Tuning a nanobody against a bacterial anti-sigma factor antagonist

The chemical problem at this site is that greasy and charged side chains sit close together. The target, a bacterial anti-sigma factor antagonist, presents a mostly helical surface of valine, leucine, isoleucine and phenylalanine, with lysine, arginine and glutamate alongside. A binder has to cover the nonpolar parts without stranding a charge away from water or a partner.

Target sequence: MIEFNQESRDGVVVLTVKGRLDAVAAPELRPTIDQLVADKQKWVVFDLHELQMIDSSGVGAIVSLFKRLRMIGGDVKIACLTGQPKEIFRLLRLDRAFDIYDALDTAIAKLKK

Starting nanobody: QVQLVESGGGLVQAGGSLRLSCTASGYTFRFSTMAWYRQAPGKERELVAAINIFGLTDYADSVKGRFTISRDNTKNTVSLQMDSLKPEDTAVYYCNALLVNLRRLEAKAFWGQGTQVTVSS

In silico complex, binder last:
Amino acid sequence: MIEFNQESRDGVVVLTVKGRLDAVAAPELRPTIDQLVADKQKWVVFDLHELQMIDSSGVGAIVSLFKRLRMIGGDVKIACLTGQPKEIFRLLRLDRAFDIYDALDTAIAKLKK
Amino acid sequence: QVQLVESGGGLVQAGGSLRLSCTASGYTFRFSTMAWYRQAPGKERELVAAINIFGLTDYADSVKGRFTISRDNTKNTVSLQMDSLKPEDTAVYYCNALLVNLRRLEAKAFWGQGTQVTVSS
């Protein structure tokens, strides 16, 4: 199902999400998202290079974190978006709402500014 | 049958304000991305503002800070508040709905008839 990892790099939290982020899997990510917001972590990158599938539930989880971090002056960036998840973002016009980068290191560098 | 009906266009002096409204029917409004496009004479239709099902917005650079898109899912309306209007904003403004099928990775666009906005100098 879903695998995810959290690590910190230079004050930026990197959330790596693998596999399927759907209605079954999205609840498994929620405690991590809630904790990041509770800790007032401002800078998050989703590394999606191994994300194979996402649906509206998965998008909702990502958008929830984005909205909550923006309320405290933070931001979420997306890295390595390809395949079906990229098409979902395009169809929902999320590629216009998020800053999306082909490389993880680029996304991290943009947040450190 | 999907219907999008615009209102609120008209003639306004430069520096003035207008509020456009679009009422949608014939589909489940909260599951569509809504947008305003405009087309000036001799120019291509261009995106002005969009708001997706999550309430996230996107604006053309030329209108950022002056225009605000909003939606009311209880009234099935999308609105465009246009402040600090310039003669360059003169165009026919069209309401757009994008209904997506995420399983098929398909989208259908529906358009209103348009409403004229004229900004005099």

All structures and outcomes here were computed, with predicted complexes judged at their interface, and none was measured. Numbering runs sequentially along each chain, without an antibody scheme. Each round altered the baseline, meaning the best design up to that point.

Round 1. L56R replaced a CDR2 leucine that lay against target Val63, Phe66, Lys67 and Ala97. Predicted affinity held about level, and the baseline was retained. The nanobody adopted another pose, however, with Arg56 only grazing target Leu91, so the tie did not show that arginine suited the original patch.

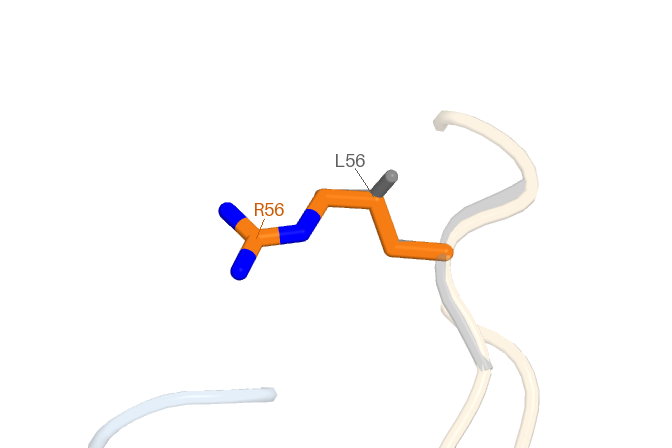
L56R with the old binder overlaid on the new pose, the old side chain gray and the new orange; target residues, blue in these close-ups, are too distant to appear. These views use one predicted model apiece and draw its polar contacts as dashes; the text follows the consensus of the predictions, so the two can differ.

Round 2. F54G came with A107I. In CDR2, Phe54 had covered target Val59, Gly60 and Val63, its backbone hydrogen-bonding to Lys67, while Ala107 in CDR3 had brushed target Leu91. The predicted effect was negative, and both were dropped. In a new pose, Gly54 skimmed target Arg93 and Ile107 took over target Val59 and Val63. Losing the ring was a plausible cause, though the changes were not separated.

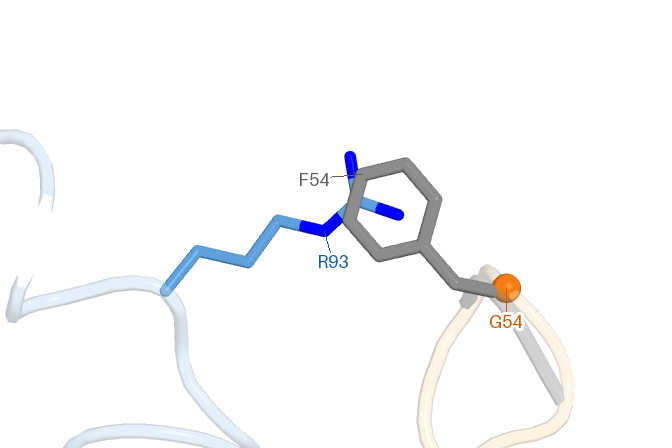
F54G near target Arg93, with the old binder overlaid on the new pose.

Round 3. A107S added a hydroxyl to the alanine that brushed target Leu91. Predicted affinity rose, and Ser107 joined the baseline. The serine made the same faint contact, so the interface offered no clear explanation.

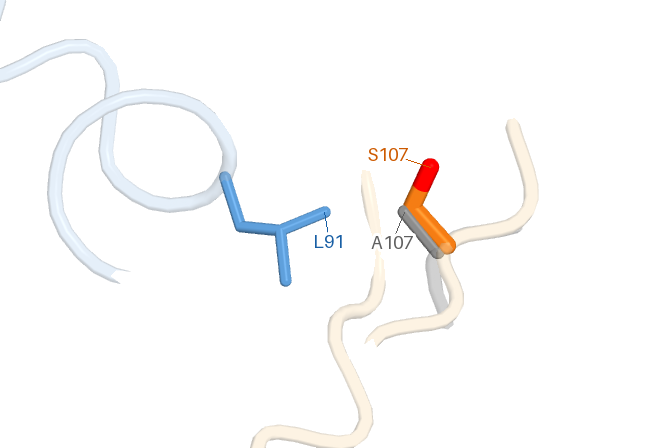
A107S beside target Leu91.

Round 4. T33A and E106K altered a CDR1 threonine resting on target Arg93 and a CDR3 glutamate at the fringe of target Leu91. Predicted affinity fell, and neither was kept. Both new residues preserved those contacts. Adding positive charge against an arginine-bearing surface may have hurt, but so may trimming the threonine.

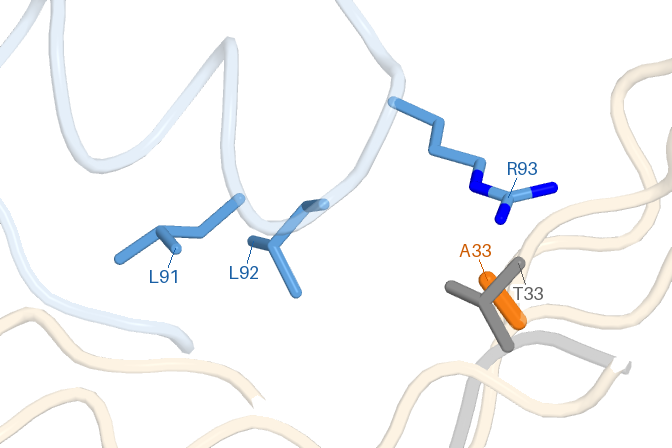
T33A with target Leu91, Leu92 and Arg93.

Round 5. L105F enlarged a CDR3 leucine nestled against target Glu87, Ile88 and Leu91. The predicted effect was strongly negative, and the leucine stayed. The complex could not be modelled with confidence. Perhaps a rigid ring could not fit this helix face as the branched chain had.

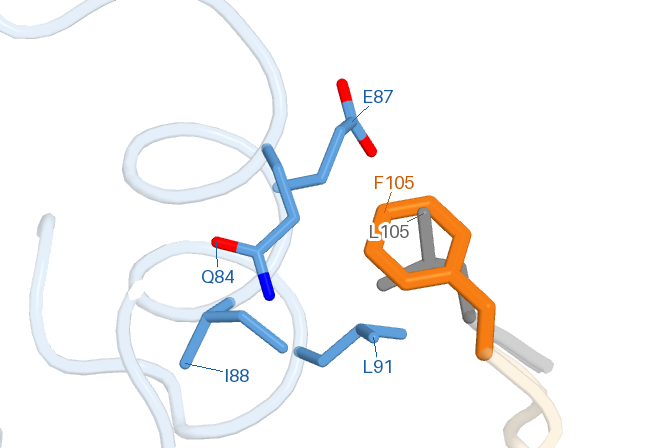
L105F with target Gln84, Glu87, Ile88 and Leu91.

Round 6. E106T removed the charge from the glutamate bordering target Leu91. The predicted effect was neutral, leaving the baseline as it stood. Thr106 was just as peripheral, which suggested that the acid was dispensable.

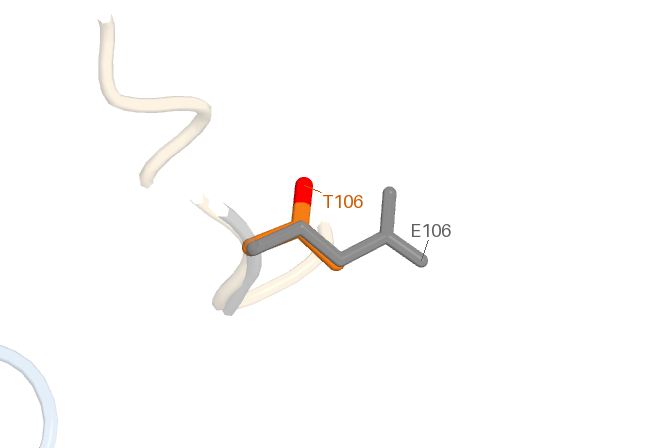
E106T, with no target residue near enough to draw.

Round 7. F29G accompanied F54Y. Phe29 in CDR1 had no consistent target contact, whereas Phe54 sat on target Val59, Gly60 and Val63 with its backbone bonded to Lys67. The predicted effect was positive, and both entered the baseline. Gly29 made no lasting contact either, and Tyr54 kept the valines and the hydrogen bond but not Gly60. Binder Ile53 also lost its packing on target Leu92, and binder Leu102 its packing on target Leu91. The contacts did not explain the gain, and neither change could be credited alone.

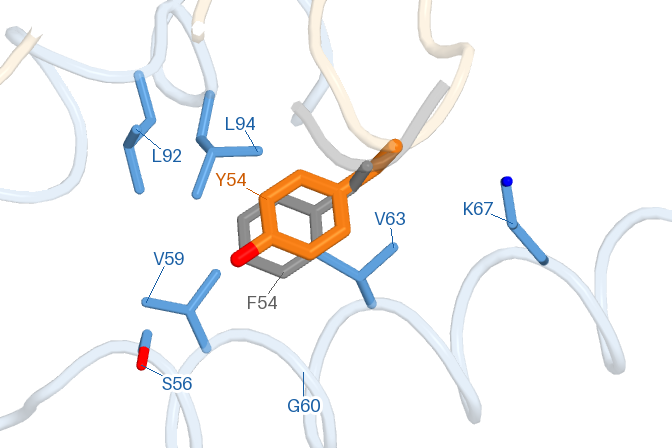
F54Y with target Ser56, Val59, Gly60, Val63, Lys67, Leu92 and Leu94.

Round 8. D58R reversed the charge of a CDR2 aspartate that formed salt bridges with target Arg93 and Arg96. Predicted affinity fell sharply, and the change was discarded. The nanobody reoriented, setting Arg58 against target Gln84 and in a salt bridge with target Glu87. Repulsion from the arginines probably disfavored the old pose, and the new ion pair did not compensate.

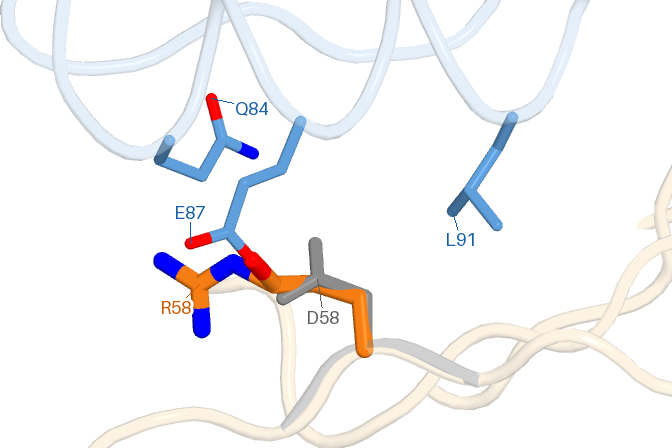
D58R with target Gln84, Glu87 and Leu91, the old binder overlaid on the new pose.

Round 9. Y54E put an acid in place of the ring covering target Val59 and Val63. Predicted affinity fell, so the tyrosine remained. Glu54 paired with target Arg93 in a different pose. The valines likely made poor neighbors for a carboxylate, which is costly to pull out of water.

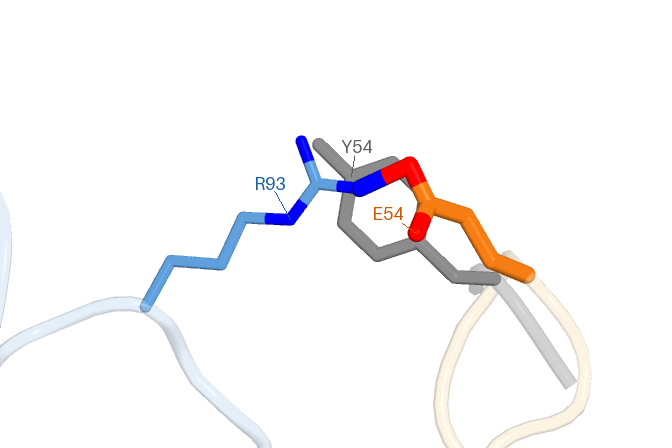
Y54E with target Arg93, the old binder overlaid on the new pose.

Round 10. L56T shortened the leucine lying on target Val63, Phe66, Lys67 and Ala97. The predicted effect was heavily negative, and the baseline stood. The pose shifted, bringing Thr56 onto target Leu91. Threonine was probably too short and polar to fill the original patch.

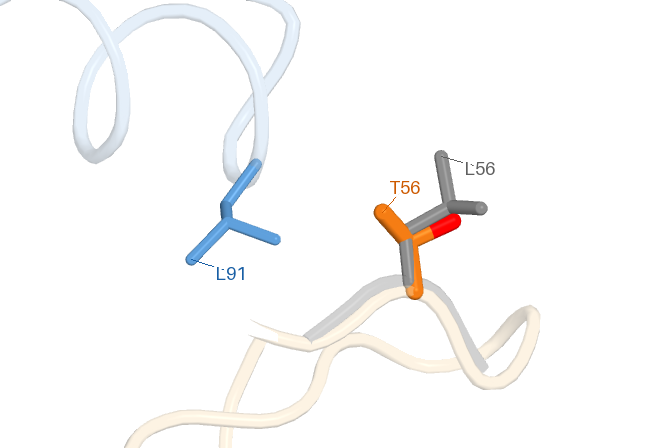
L56T with target Leu91, the old binder overlaid on the new pose.

Round 11. D58Y was paired with L105H. Asp58 had bridged target Arg93 and Arg96, and Leu105 had leaned on target Glu87, Ile88 and Leu91. Predicted affinity fell, and the pair was set aside. The rearranged complex put Tyr58 on target Gln84, Glu87 and Ile88, and His105 on target Phe66, Lys67 and Arg70. Either change could have been responsible, since both positions had resisted substitution before.

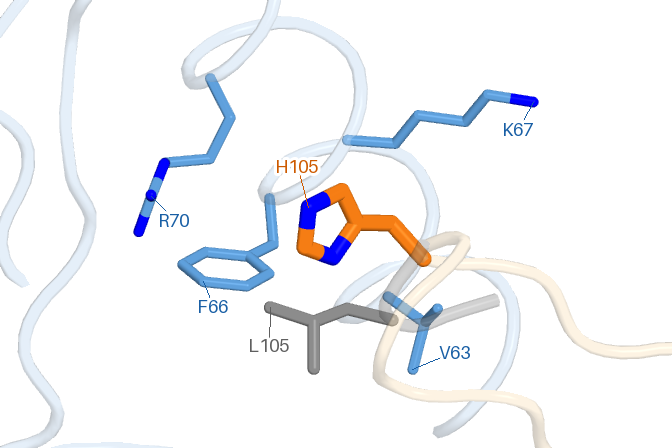
L105H with target Val63, Phe66, Lys67 and Arg70, the old binder overlaid on the new pose.

Round 12. L56D placed a short acid where leucine met target Val63, Phe66, Lys67 and Ala97. The predicted effect was negative, and Leu56 stayed. Asp56 ended up in another pose, only skirting target Arg90, Leu91 and Arg93. Arginine, threonine and aspartate had all abandoned the patch, suggesting that this pose needed nonpolar bulk here, although arginine's alternative pose carried no predicted penalty.

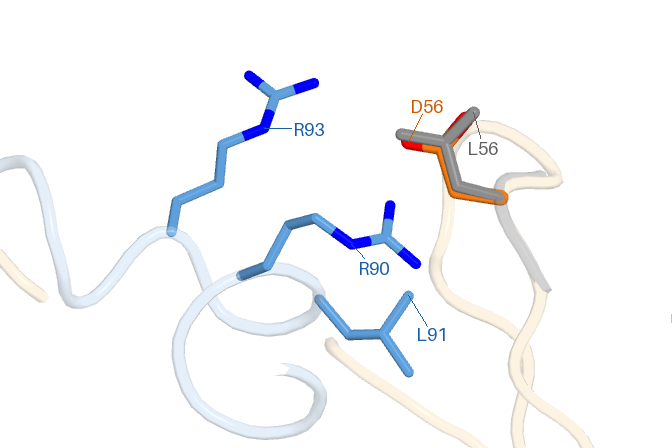
L56D with target Arg90, Leu91 and Arg93, the old binder overlaid on the new pose.

Round 13. Y54L swapped the ring on target Val59 and Val63 for an aliphatic chain. Predicted affinity fell steeply, and the change was rejected. No reliable binding arrangement emerged. Hydrophobicity alone was apparently not enough, and a broad, flat ring may have been what this spot required.

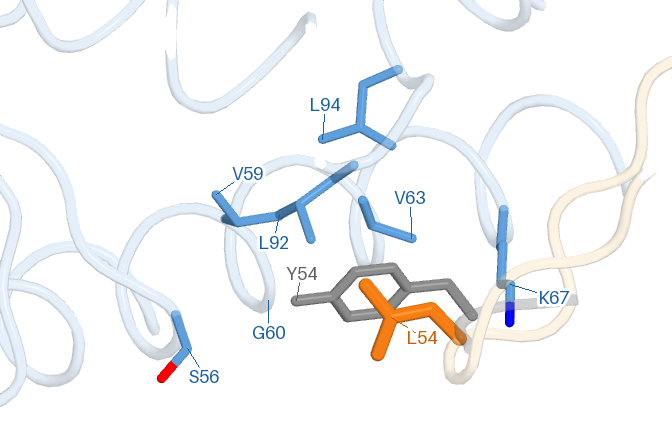
Y54L with target Ser56, Val59, Gly60, Val63, Lys67, Leu92 and Leu94.

Round 14. S32L enlarged a CDR1 serine in glancing contact with target Leu92. The predicted effect was strongly negative, so the serine stayed. Leu32 did pack against target Leu92, and binder Tyr37 gained a hydrogen bond to target Arg93, but binder Asp58 lost its salt bridge to that arginine. The added bulk may have nudged the neighboring contacts out of place.

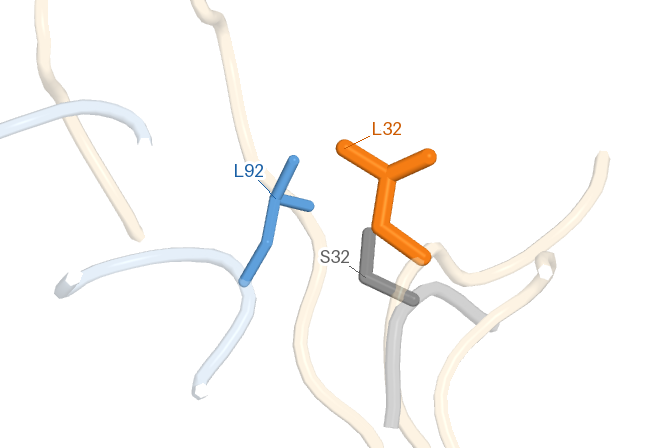
S32L beside target Leu92.

Round 15. S32R gave the same serine, at the edge of target Leu92, a long charged chain. Predicted affinity fell by a wide margin, and the baseline was unchanged. Arg32 pressed on target Leu92, while binder Leu102 lost touch with target Ser56. With two chemically different residues faring so poorly, crowding seemed the likeliest shared cause.

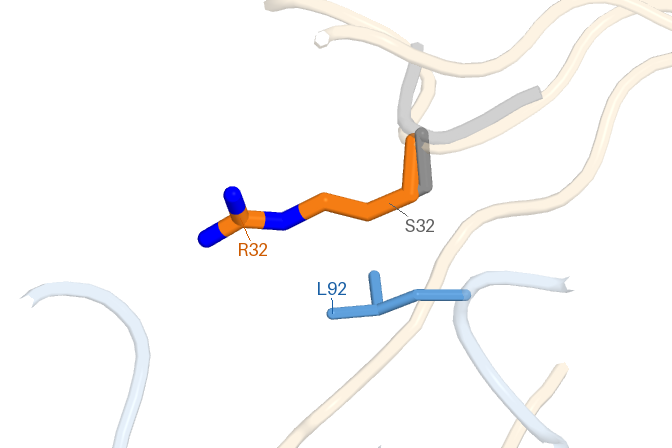
S32R beside target Leu92.

Round 16. L98I moved the branch point of a CDR3 residue with no persistent target contact. Predicted affinity rose, and Ile98 was carried forward. It too stayed off the target, but binder Leu102 regained target Leu91 and let go of target Ser56. The benefit was probably indirect, perhaps through the way the loop was supported.

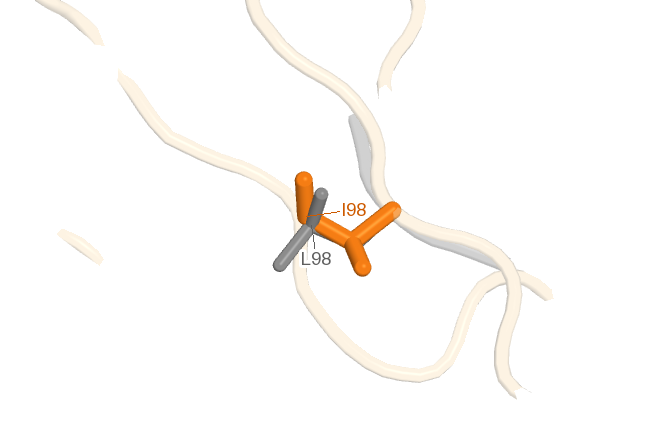
L98I, with no target residue near enough to draw.

Round 17. S32A, L56F and E106T were made together. Ser32 had grazed target Leu91 and Leu92, Leu56 had covered target Val63, Phe66, Lys67 and Ala97, and Glu106 had brushed target Leu91. The predicted effect was positive, and all were adopted. Ala32 and Thr106 remained marginal, while Phe56 kept the leucine's partners and added target Leu94, which binder Tyr54 now reached too. Binder Thr33 stopped packing on target Arg93, and binder Asp58 on target Arg96, though its salt bridges survived. Fuller hydrophobic coverage was a reasonable explanation, but L56F was never tested alone.

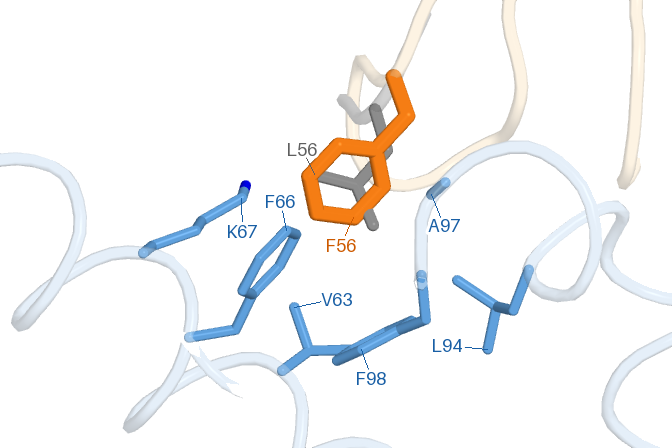
L56F with target Val63, Phe66, Lys67, Leu94, Ala97 and Phe98.

That last baseline was the best overall, carrying F29G, S32A, F54Y, L56F, L98I, E106T and A107S. Its interface was modelled confidently, and its predicted affinity was far above the starting design's.

Final nanobody: QVQLVESGGGLVQAGGSLRLSCTASGYTGRFATMAWYRQAPGKERELVAAINIYGFTDYADSVKGRFTISRDNTKNTVSLQMDSLKPEDTAVYYCNAILVNLRRLTSKAFWGQGTQVTVSS

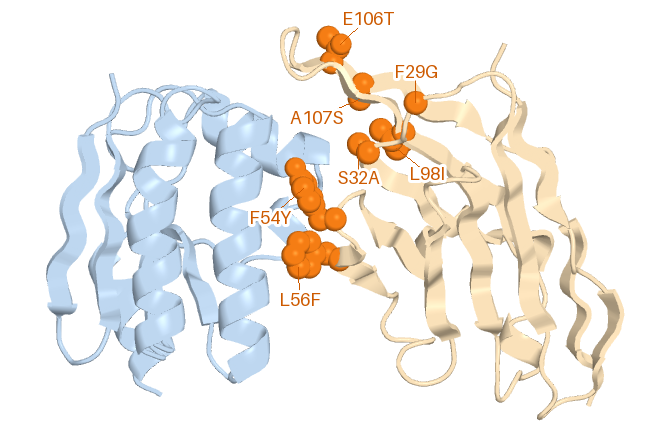
The final complex, with the target pale blue, the binder pale orange and side chains that differ from the start shown as orange spheres.

Against this target, the predictions favored an aromatic ring at binder position 54 over target Val59 and Val63, and a large nonpolar residue at 56 against target Val63, Phe66 and Ala97. They also favored aspartate at binder position 58, facing target Arg93 and Arg96, and leucine at 105, along target Gln84, Glu87, Ile88 and Leu91. Binder Ala50, Asn52, Val100 and Leu102 completed the interface around target Leu91, Leu92 and Arg93, with Asn52 bonding to the Leu92 backbone, but were never varied.

On the binder, the predictions argued against bulk at 32, losing the ring at 54, short polar residues at 56, a positive charge at 58 and phenylalanine at 105. They favored the subtle changes Ile98 and Ser107 outside the main contacts, whereas a new salt bridge or extra packing did not by itself mean higher predicted affinity.